# Mutating a nanobody against an FMN-binding protein

The target was the pyridoxamine 5'-phosphate oxidase-related FMN-binding protein from Actinomycetes.

Target sequence, possibly a single domain: MTPEQARATFLSQPHAVLATADASGVPHLVPVVFAAIGDSLALVVDHKPKRSTDLKRLRNIAANPYVSLLAEHYDADWNALWWARADGTARVSPLTPEVLAAFRRKYPQHDAAPPAGPQVVVTVAKWSGWTAAARPAGGTGPA

Starting nanobody, numbered sequentially along the chain: QVQLQESGGGLVQPGGSLRLSCAASGTLSKIPVMGWYRQAPGKERELVASISNKGYTYYAESVEGRFTISRDNVKNTLYLQMNSLKPEDTAMYYCRDNIRGSWGQGTQVTVSS

In silico complex, binder last:
Amino acid sequence: MTPEQARATFLSQPHAVLATADASGVPHLVPVVFAAIGDSLALVVDHKPKRSTDLKRLRNIAANPYVSLLAEHYDADWNALWWARADGTARVSPLTPEVLAAFRRKYPQHDAAPPAGPQVVVTVAKWSGWTAAARPAGGTGPA
Amino acid sequence: QVQLQESGGGLVQPGGSLRLSCAASGTLSKIPVMGWYRQAPGKERELVASISNKGYTYYAESVEGRFTISRDNVKNTLYLQMNSLKPEDTAMYYCRDNIRGSWGQGTQVTVSS
């Protein structure tokens, strides 16, 4: 999968897994929703949730800004397997109208209360991906 | 193995609408991600919109709010509804299986008075 192909595949996914690490490199994984902001990705954290994992990702980013986001697809037909990953750096900031608007566009069927913030914006340095189906439709291709 | 054929391009005035179709030879519902791309003269091919087999979408900022990607798995057809067309939307438009990387042959859209 080319970087452009990985980006295009990732951006139409409803969720991803966010990887962060603390200053010692201890990993943390959490499911997230996201929206595109130009060439960056935005996530929103709701301060009202009582889950400690929301706070851990923020502390990790403050101590170690390097993050990854993974989208993947499992299928019983292993020729349909793929994954796409964004690698970059994250910053935490107050929620902006631009990020809120991007979320509303991606999830227009949600009437949930708007998130209170903060936001996490990921500047993507590298797109990577893999597909079991990386071969063109050829006359000698597999069945 | 999926073959893709675009149709529905043409000449339209600014502010007009067109609906592009992409007929797939295989089972569209088994293609996890489909996309519409365009290439204007002298420019690189760019992503316009993509859609997952679960109906989640992405739109480039330049077309957000004006274009709608959809798929009809019964008819094995991908659509791009283009409204409020502008001269800068003039390009060859391609559909793509984003997982396999397969392209259609393209359909020309020209927006001019």

All structures and binding outcomes described here were computed predictions, not measurements.

## Trial 1: Tyr56Arg and Tyr58Leu

The CDR2 mutations Tyr56Arg and Tyr58Leu were predicted to be severely damaging relative to the starting design, the initial parent. Tyr56 had rested against the target's Pro14 and Tyr107, while Tyr58 had hydrogen-bonded to its Arg7 and packed against its Leu11 and Ala36. The variant could not be placed reliably, so lost aromatic packing was only a plausible explanation.

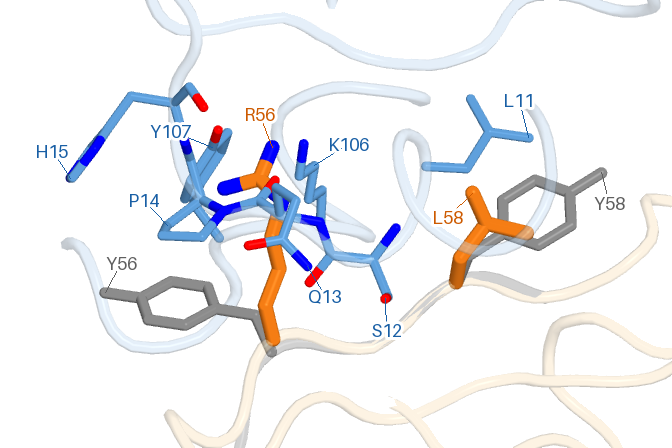
Tyr56Arg and Tyr58Leu overlaid on the parent's pose, with old side chains gray, new ones orange, and target residues, including Leu11, Pro14 and Tyr107, blue. In every panel, a dashed line is a polar contact in that particular model; the discussion ignores those that don't recur across predictions.

## Trial 2: Asn98Tyr and Ile99Leu

With Asn98Tyr and Ile99Leu in CDR3, predicted binding was far weaker. The backbones of both original residues had hydrogen-bonded to the target's Gln5, and Ile99 had lain against its Trp82. No dependable binding arrangement emerged, and this trial alone could not separate the two mutations.

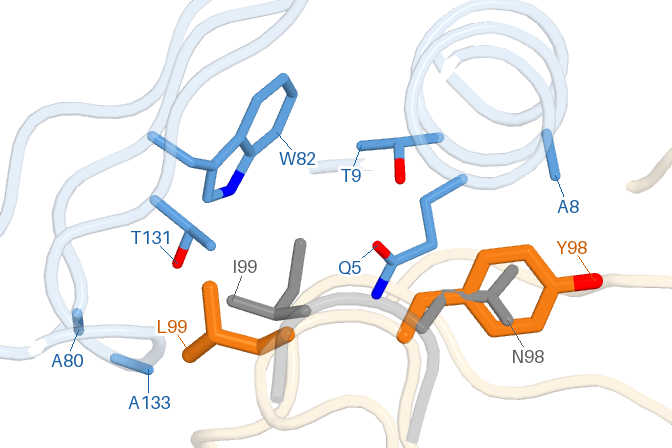
Asn98Tyr and Ile99Leu, shown with target residues Gln5, Thr9 and Trp82.

## Trial 3: Tyr56Val and Arg96Lys

Combining Tyr56Val in CDR2 with Arg96Lys in CDR3 gave a design that ranked worse. Val56 contacted target residues Ser12, Gln13 and Pro14 but missed Tyr107. Arg96 had formed a salt bridge with the target's Glu4, whereas the shorter lysine merely grazed its Gln5 despite carrying the same charge. Elsewhere, the binder gained contacts with target Ser12, but its Pro32 left target Trp82. The losses apparently outweighed the gains.

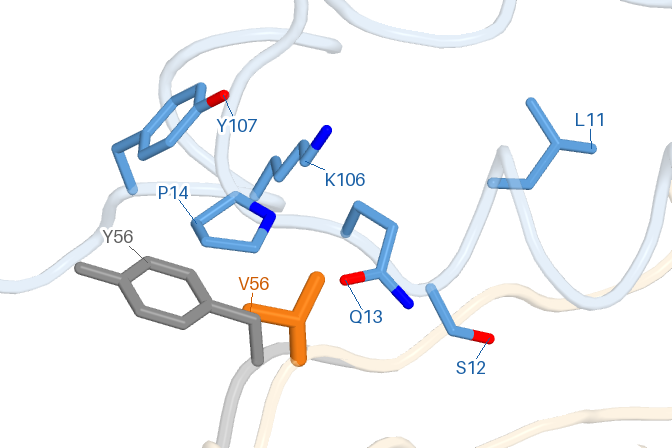
Tyr56Val, shown with target residues Ser12, Gln13, Pro14 and Tyr107.

## Trial 4: Ser52Asp and Arg100Lys

Ser52Asp in CDR2 and Arg100Lys in CDR3 were together predicted to weaken binding. Ser52 had lightly touched the target's Ser12 and Gln13, and Arg100 had packed against its Ala133, near the like-charged Arg135. Aspartate may have brought a charge where the target offered no partner, but the variant's position was too uncertain to tell.

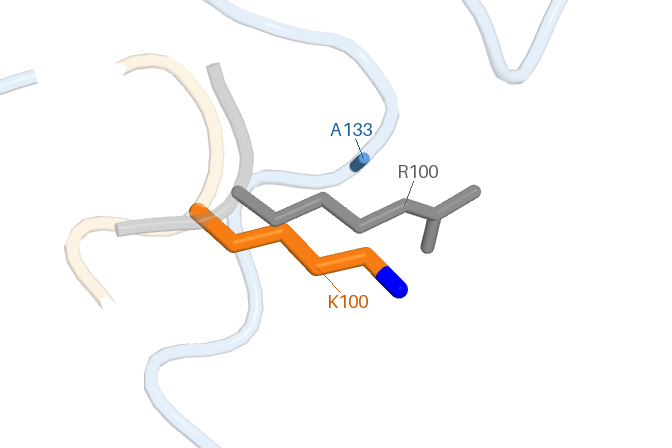
Arg100Lys, shown with target residue Ala133.

## Trial 5: Ser50Arg and Arg100Tyr

A variant carrying Ser50Arg in CDR2 and Arg100Tyr in CDR3 ranked far worse. The small Ser50 had hydrogen-bonded to the backbone of Ala8 in a target helix, where arginine may have been too large. Tyrosine also replaced the side chain that had met target Ala133. Without a reliable model of the complex, neither mutation could be singled out.

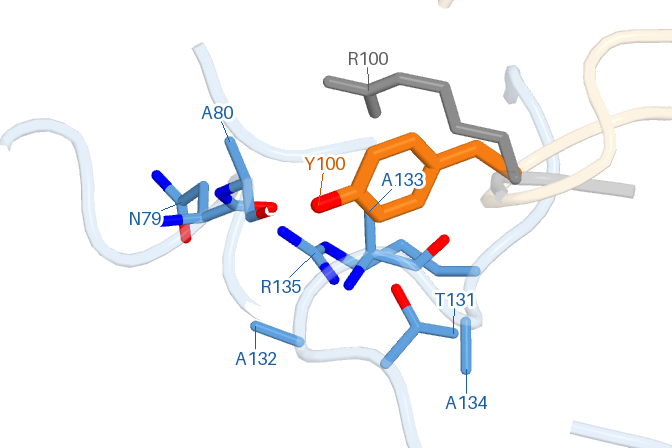
Arg100Tyr overlaid on the parent's pose, with target residues Ala133, Ala134 and Arg135.

## Trial 6: Ile99Leu

On its own, Ile99Leu was predicted to be advantageous, and the variant became the parent. Leucine kept the packing against target Trp82, although the backbone hydrogen bond to target Gln5 disappeared. Meanwhile, the binder's Ser52 settled against target Ser12 and hydrogen-bonded to its backbone. Moving the side chain's branch point may have let the nanobody sit more favorably. The result also implicated Asn98Tyr in the damage predicted in trial 2.

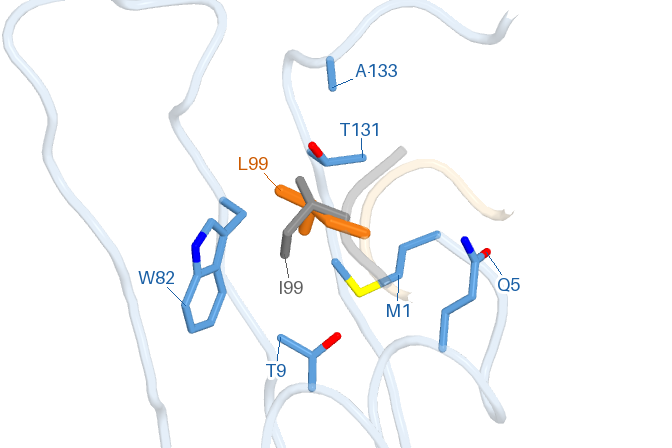
Ile99Leu, shown with target residues Gln5, Thr9, Trp82 and Thr131.

## Trial 7: Ser50Tyr and Asn98Ile

Predicted binding was weaker after Ser50Tyr and Asn98Ile. Tyr50 packed against target Ala8 instead of hydrogen-bonding to it, while Ile98 retained a backbone hydrogen bond to target Gln5 and pressed against that residue. The nanobody shifted, perhaps to accommodate the added bulk. Its Tyr37 and Arg96 gained polar contacts with target Glu4, but its Leu47, Tyr56 and Tyr58 lost interactions with target Ala8, Tyr107 and Arg7, respectively.

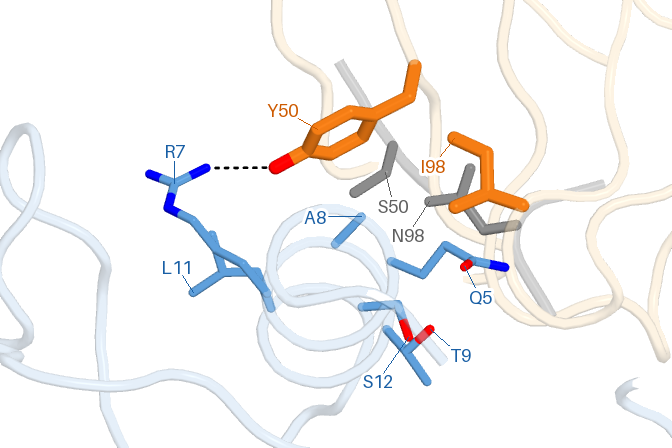
Ser50Tyr and Asn98Ile, shown with target residues Gln5, Arg7, Ala8 and Ser12.

## Trial 8: Ser50Pro and Thr57Lys

The CDR2 pair Ser50Pro and Thr57Lys was predicted to strengthen binding and was carried forward alongside Leu99. Proline traded the hydrogen bond to target Ala8 for packing against Ala8 and Ser12, one helical turn apart, a surface that plausibly suited its compact ring. Lys57, like the threonine before it, scarcely reached the target. The binder's Tyr37 and Arg96 engaged target Glu4, while its Tyr56 left target Tyr107. Proline had the clearer structural role, but its contribution was not isolated.

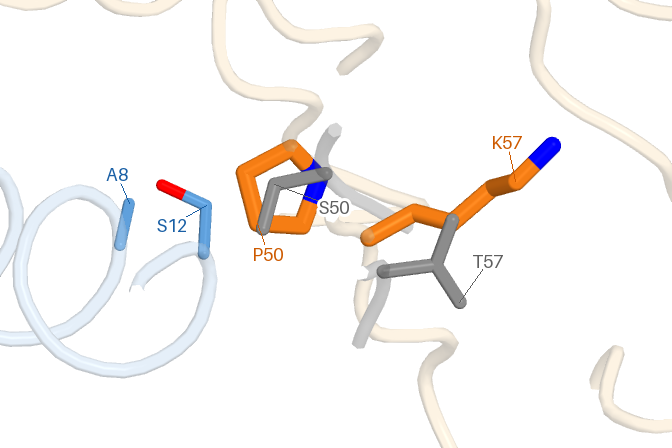
Ser50Pro and Thr57Lys, shown with target residues Ala8 and Ser12.

## Trial 9: Pro32Gln and Tyr58Phe

Pro32Gln in CDR1 and Tyr58Phe in CDR2 were predicted to be tolerated, ranking about level with the parent, which was retained. Pro32 had only brushed target Trp82, whereas glutamine hydrogen-bonded to the target's His73, Trp82 and Ala80 backbone. Phe58 lost the hydrogen bond to target Arg7 but packed against Arg7, Leu11 and Ala36. Either the ring mattered more than its hydroxyl, or glutamine's gains offset the loss.

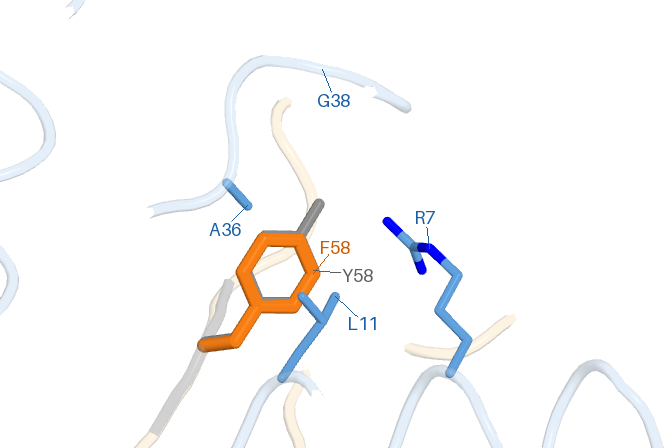
Tyr58Phe, shown with target residues Arg7, Leu11 and Ala36.

## Trial 10: Asn98Asp and Leu99Thr

Introducing Asn98Asp and Leu99Thr was predicted to weaken binding greatly. In the parent, Asn98 hydrogen-bonded to the target's Gln5 and Thr9, and Leu99 nestled against its Thr9, Trp82 and Thr131. Aspartate replaced a hydrogen-bond-donating amide with a negative charge, and threonine offered less packing surface. Either could have hurt, but the variant had no trustworthy placement to inspect.

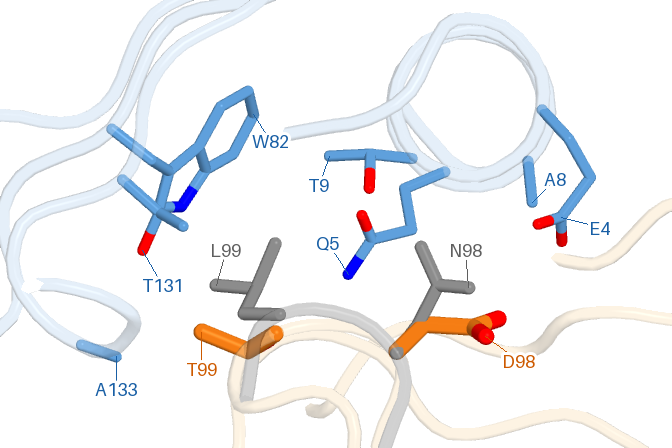
Asn98Asp and Leu99Thr overlaid on the parent's pose, with target residues Gln5, Thr9, Trp82 and Thr131.

## Trial 11: Leu99His and Arg100Lys

With Leu99His and Arg100Lys, the design ranked better and became the parent. Histidine preserved packing against the target's Trp82 and Thr131, reached its Met1, and hydrogen-bonded to its Thr9 and Thr131. A polar ring seemed well suited to this mix of aromatic surface and hydroxyl groups. Lys100 stayed against target Ala133 but lost arginine's hydrogen bond to that backbone, and the binder's Asn98 gained packing with target Gln5. The contacts suggested a benefit from histidine, although it was not tested alone.

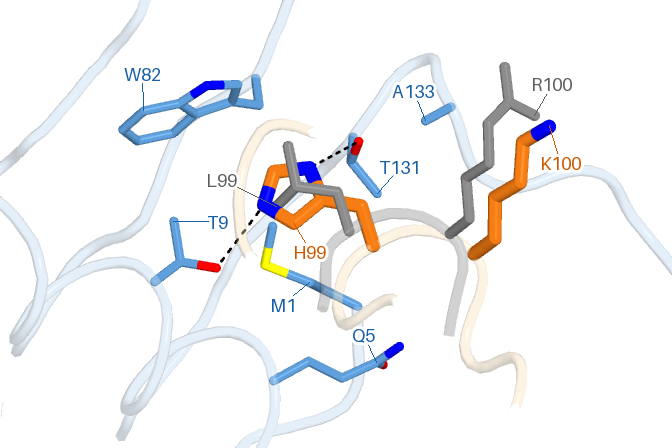
Leu99His and Arg100Lys, shown with target residues Met1, Thr9, Trp82, Thr131 and Ala133.

## Trial 12: Ile51Met and Asn98Ala

Ile51Met in CDR2 with Asn98Ala in CDR3 was predicted to be highly damaging. Position 51 had little target contact before or after. Alanine, however, lost the hydrogen bonds of Asn98 to target Gln5 and Thr9 and only skimmed the helix. The binder's Leu47 and Pro50 also lost their packing on that helix, and new contacts from its Val33 and Lys100 apparently did not compensate. Removing the amide was a likely cause, though methionine could have disturbed CDR2 from within.

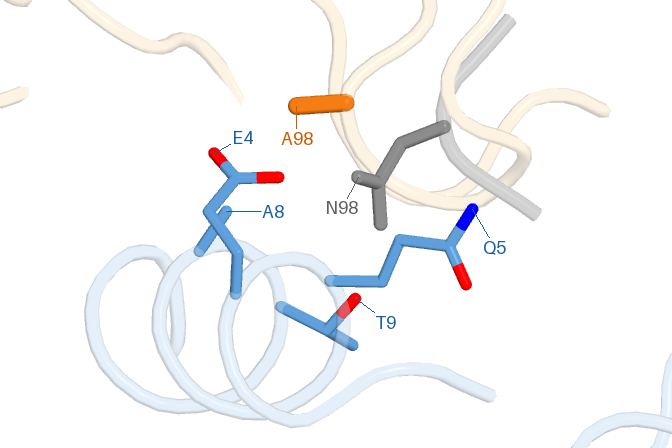
Asn98Ala, shown with target residues Glu4, Gln5, Ala8 and Thr9.

## Trial 13: Ser52Thr and Tyr58Arg

Predicted binding was much weaker with Ser52Thr and Tyr58Arg. Ser52 had hydrogen-bonded to the backbone of target Ser12, where an extra methyl group might have caused crowding. Arg58 would have put a positive charge beside the target's Arg7 and removed the ring from its Leu11 and Ala36. Both explanations remained tentative because no convincing complex was modelled.

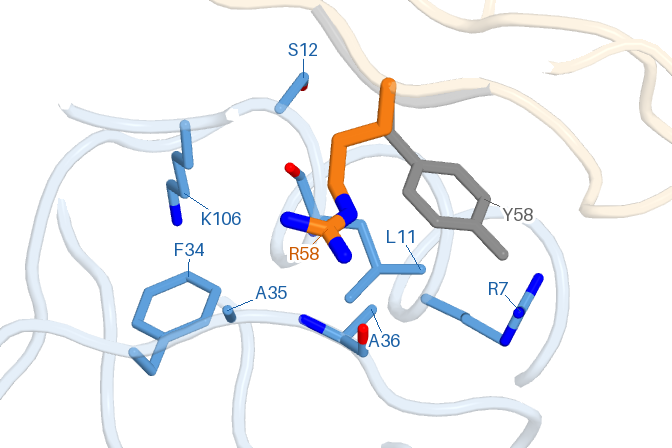
Tyr58Arg overlaid on the parent's pose, with target residues Arg7, Leu11 and Ala36.

## Trial 14: Tyr56Phe

The single mutation Tyr56Phe ranked worse than the parent. Both rings packed against target Pro14, so the local contacts did not explain the result. Farther away, the binder's His99 lost its packing with target Met1 and its hydrogen bond to target Thr9, gaining interactions with the target's Asn79, Ala80 and Thr131. Removing the hydroxyl may therefore have acted indirectly.

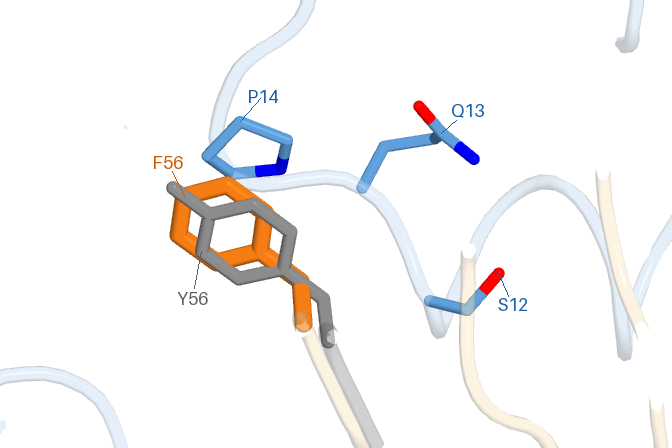
Tyr56Phe, shown with target residues Ser12, Gln13 and Pro14.

## Trial 15: Asn98Asp and His99Ile

Together, Asn98Asp and His99Ile were predicted to weaken binding sharply. Both new residues hydrogen-bonded to target Gln5 through their backbones, and Ile99 still met target Trp82. However, the hydrogen bonds to the target's Thr9 and Thr131 vanished, along with packing on its Met1, Gln5 and Thr131. Backbone contacts seemingly could not replace what the amide and imidazole had supplied.

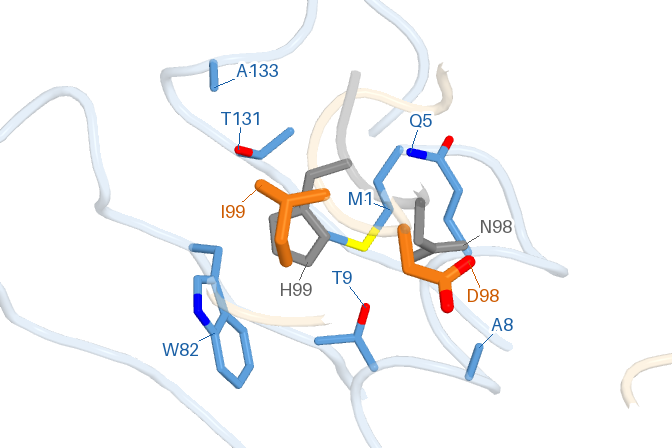
Asn98Asp and His99Ile, shown with target residues Gln5, Thr9, Trp82 and Thr131.

## The resulting design and the target's preferences

The best design came from trial 11 and ranked far better than the starting nanobody. It carried Ser50Pro, Thr57Lys, Ile99His (by way of leucine) and Arg100Lys, and its interface was predicted with confidence.

Final sequence: QVQLQESGGGLVQPGGSLRLSCAASGTLSKIPVMGWYRQAPGKERELVAPISNKGYKYYAESVEGRFTISRDNVKNTLYLQMNSLKPEDTAMYYCRDNHKGSWGQGTQVTVSS

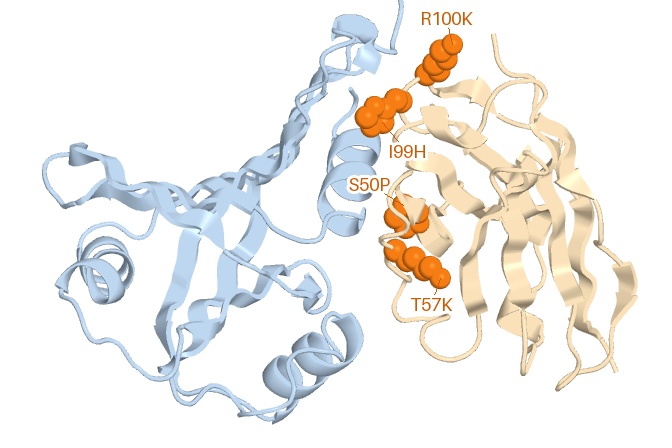
The whole final complex, with the target pale blue, the binder pale orange, and side chains that differ from the start as orange spheres.

The predictions favored a binder fitted closely along the target helix from Glu4 to Ser12. The binder's Tyr37 and Arg96 supplied a hydrogen bond and a salt bridge to target Glu4, its Val33, Leu47 and compact Pro50 provided nonpolar packing, and its small Ser52 bonded to the helix backbone. Nearby, the favored binder residues were tyrosine at 56 and an aromatic ring at 58, while framework Glu64 paired with target Arg105.

In CDR3, the predictions favored asparagine at 98, bonded to target Gln5 and Thr9, followed by a residue such as histidine that could both pack against target Trp82 and hydrogen-bond to the neighboring threonines. They disfavored designs with bulky residues at 50, aspartate or threonine at 52, nonaromatic residues at 58, lysine at 96, or any tested replacement at 56 or 98. Most of these cautions came from paired mutations, so they applied more firmly to the combinations than to each residue alone.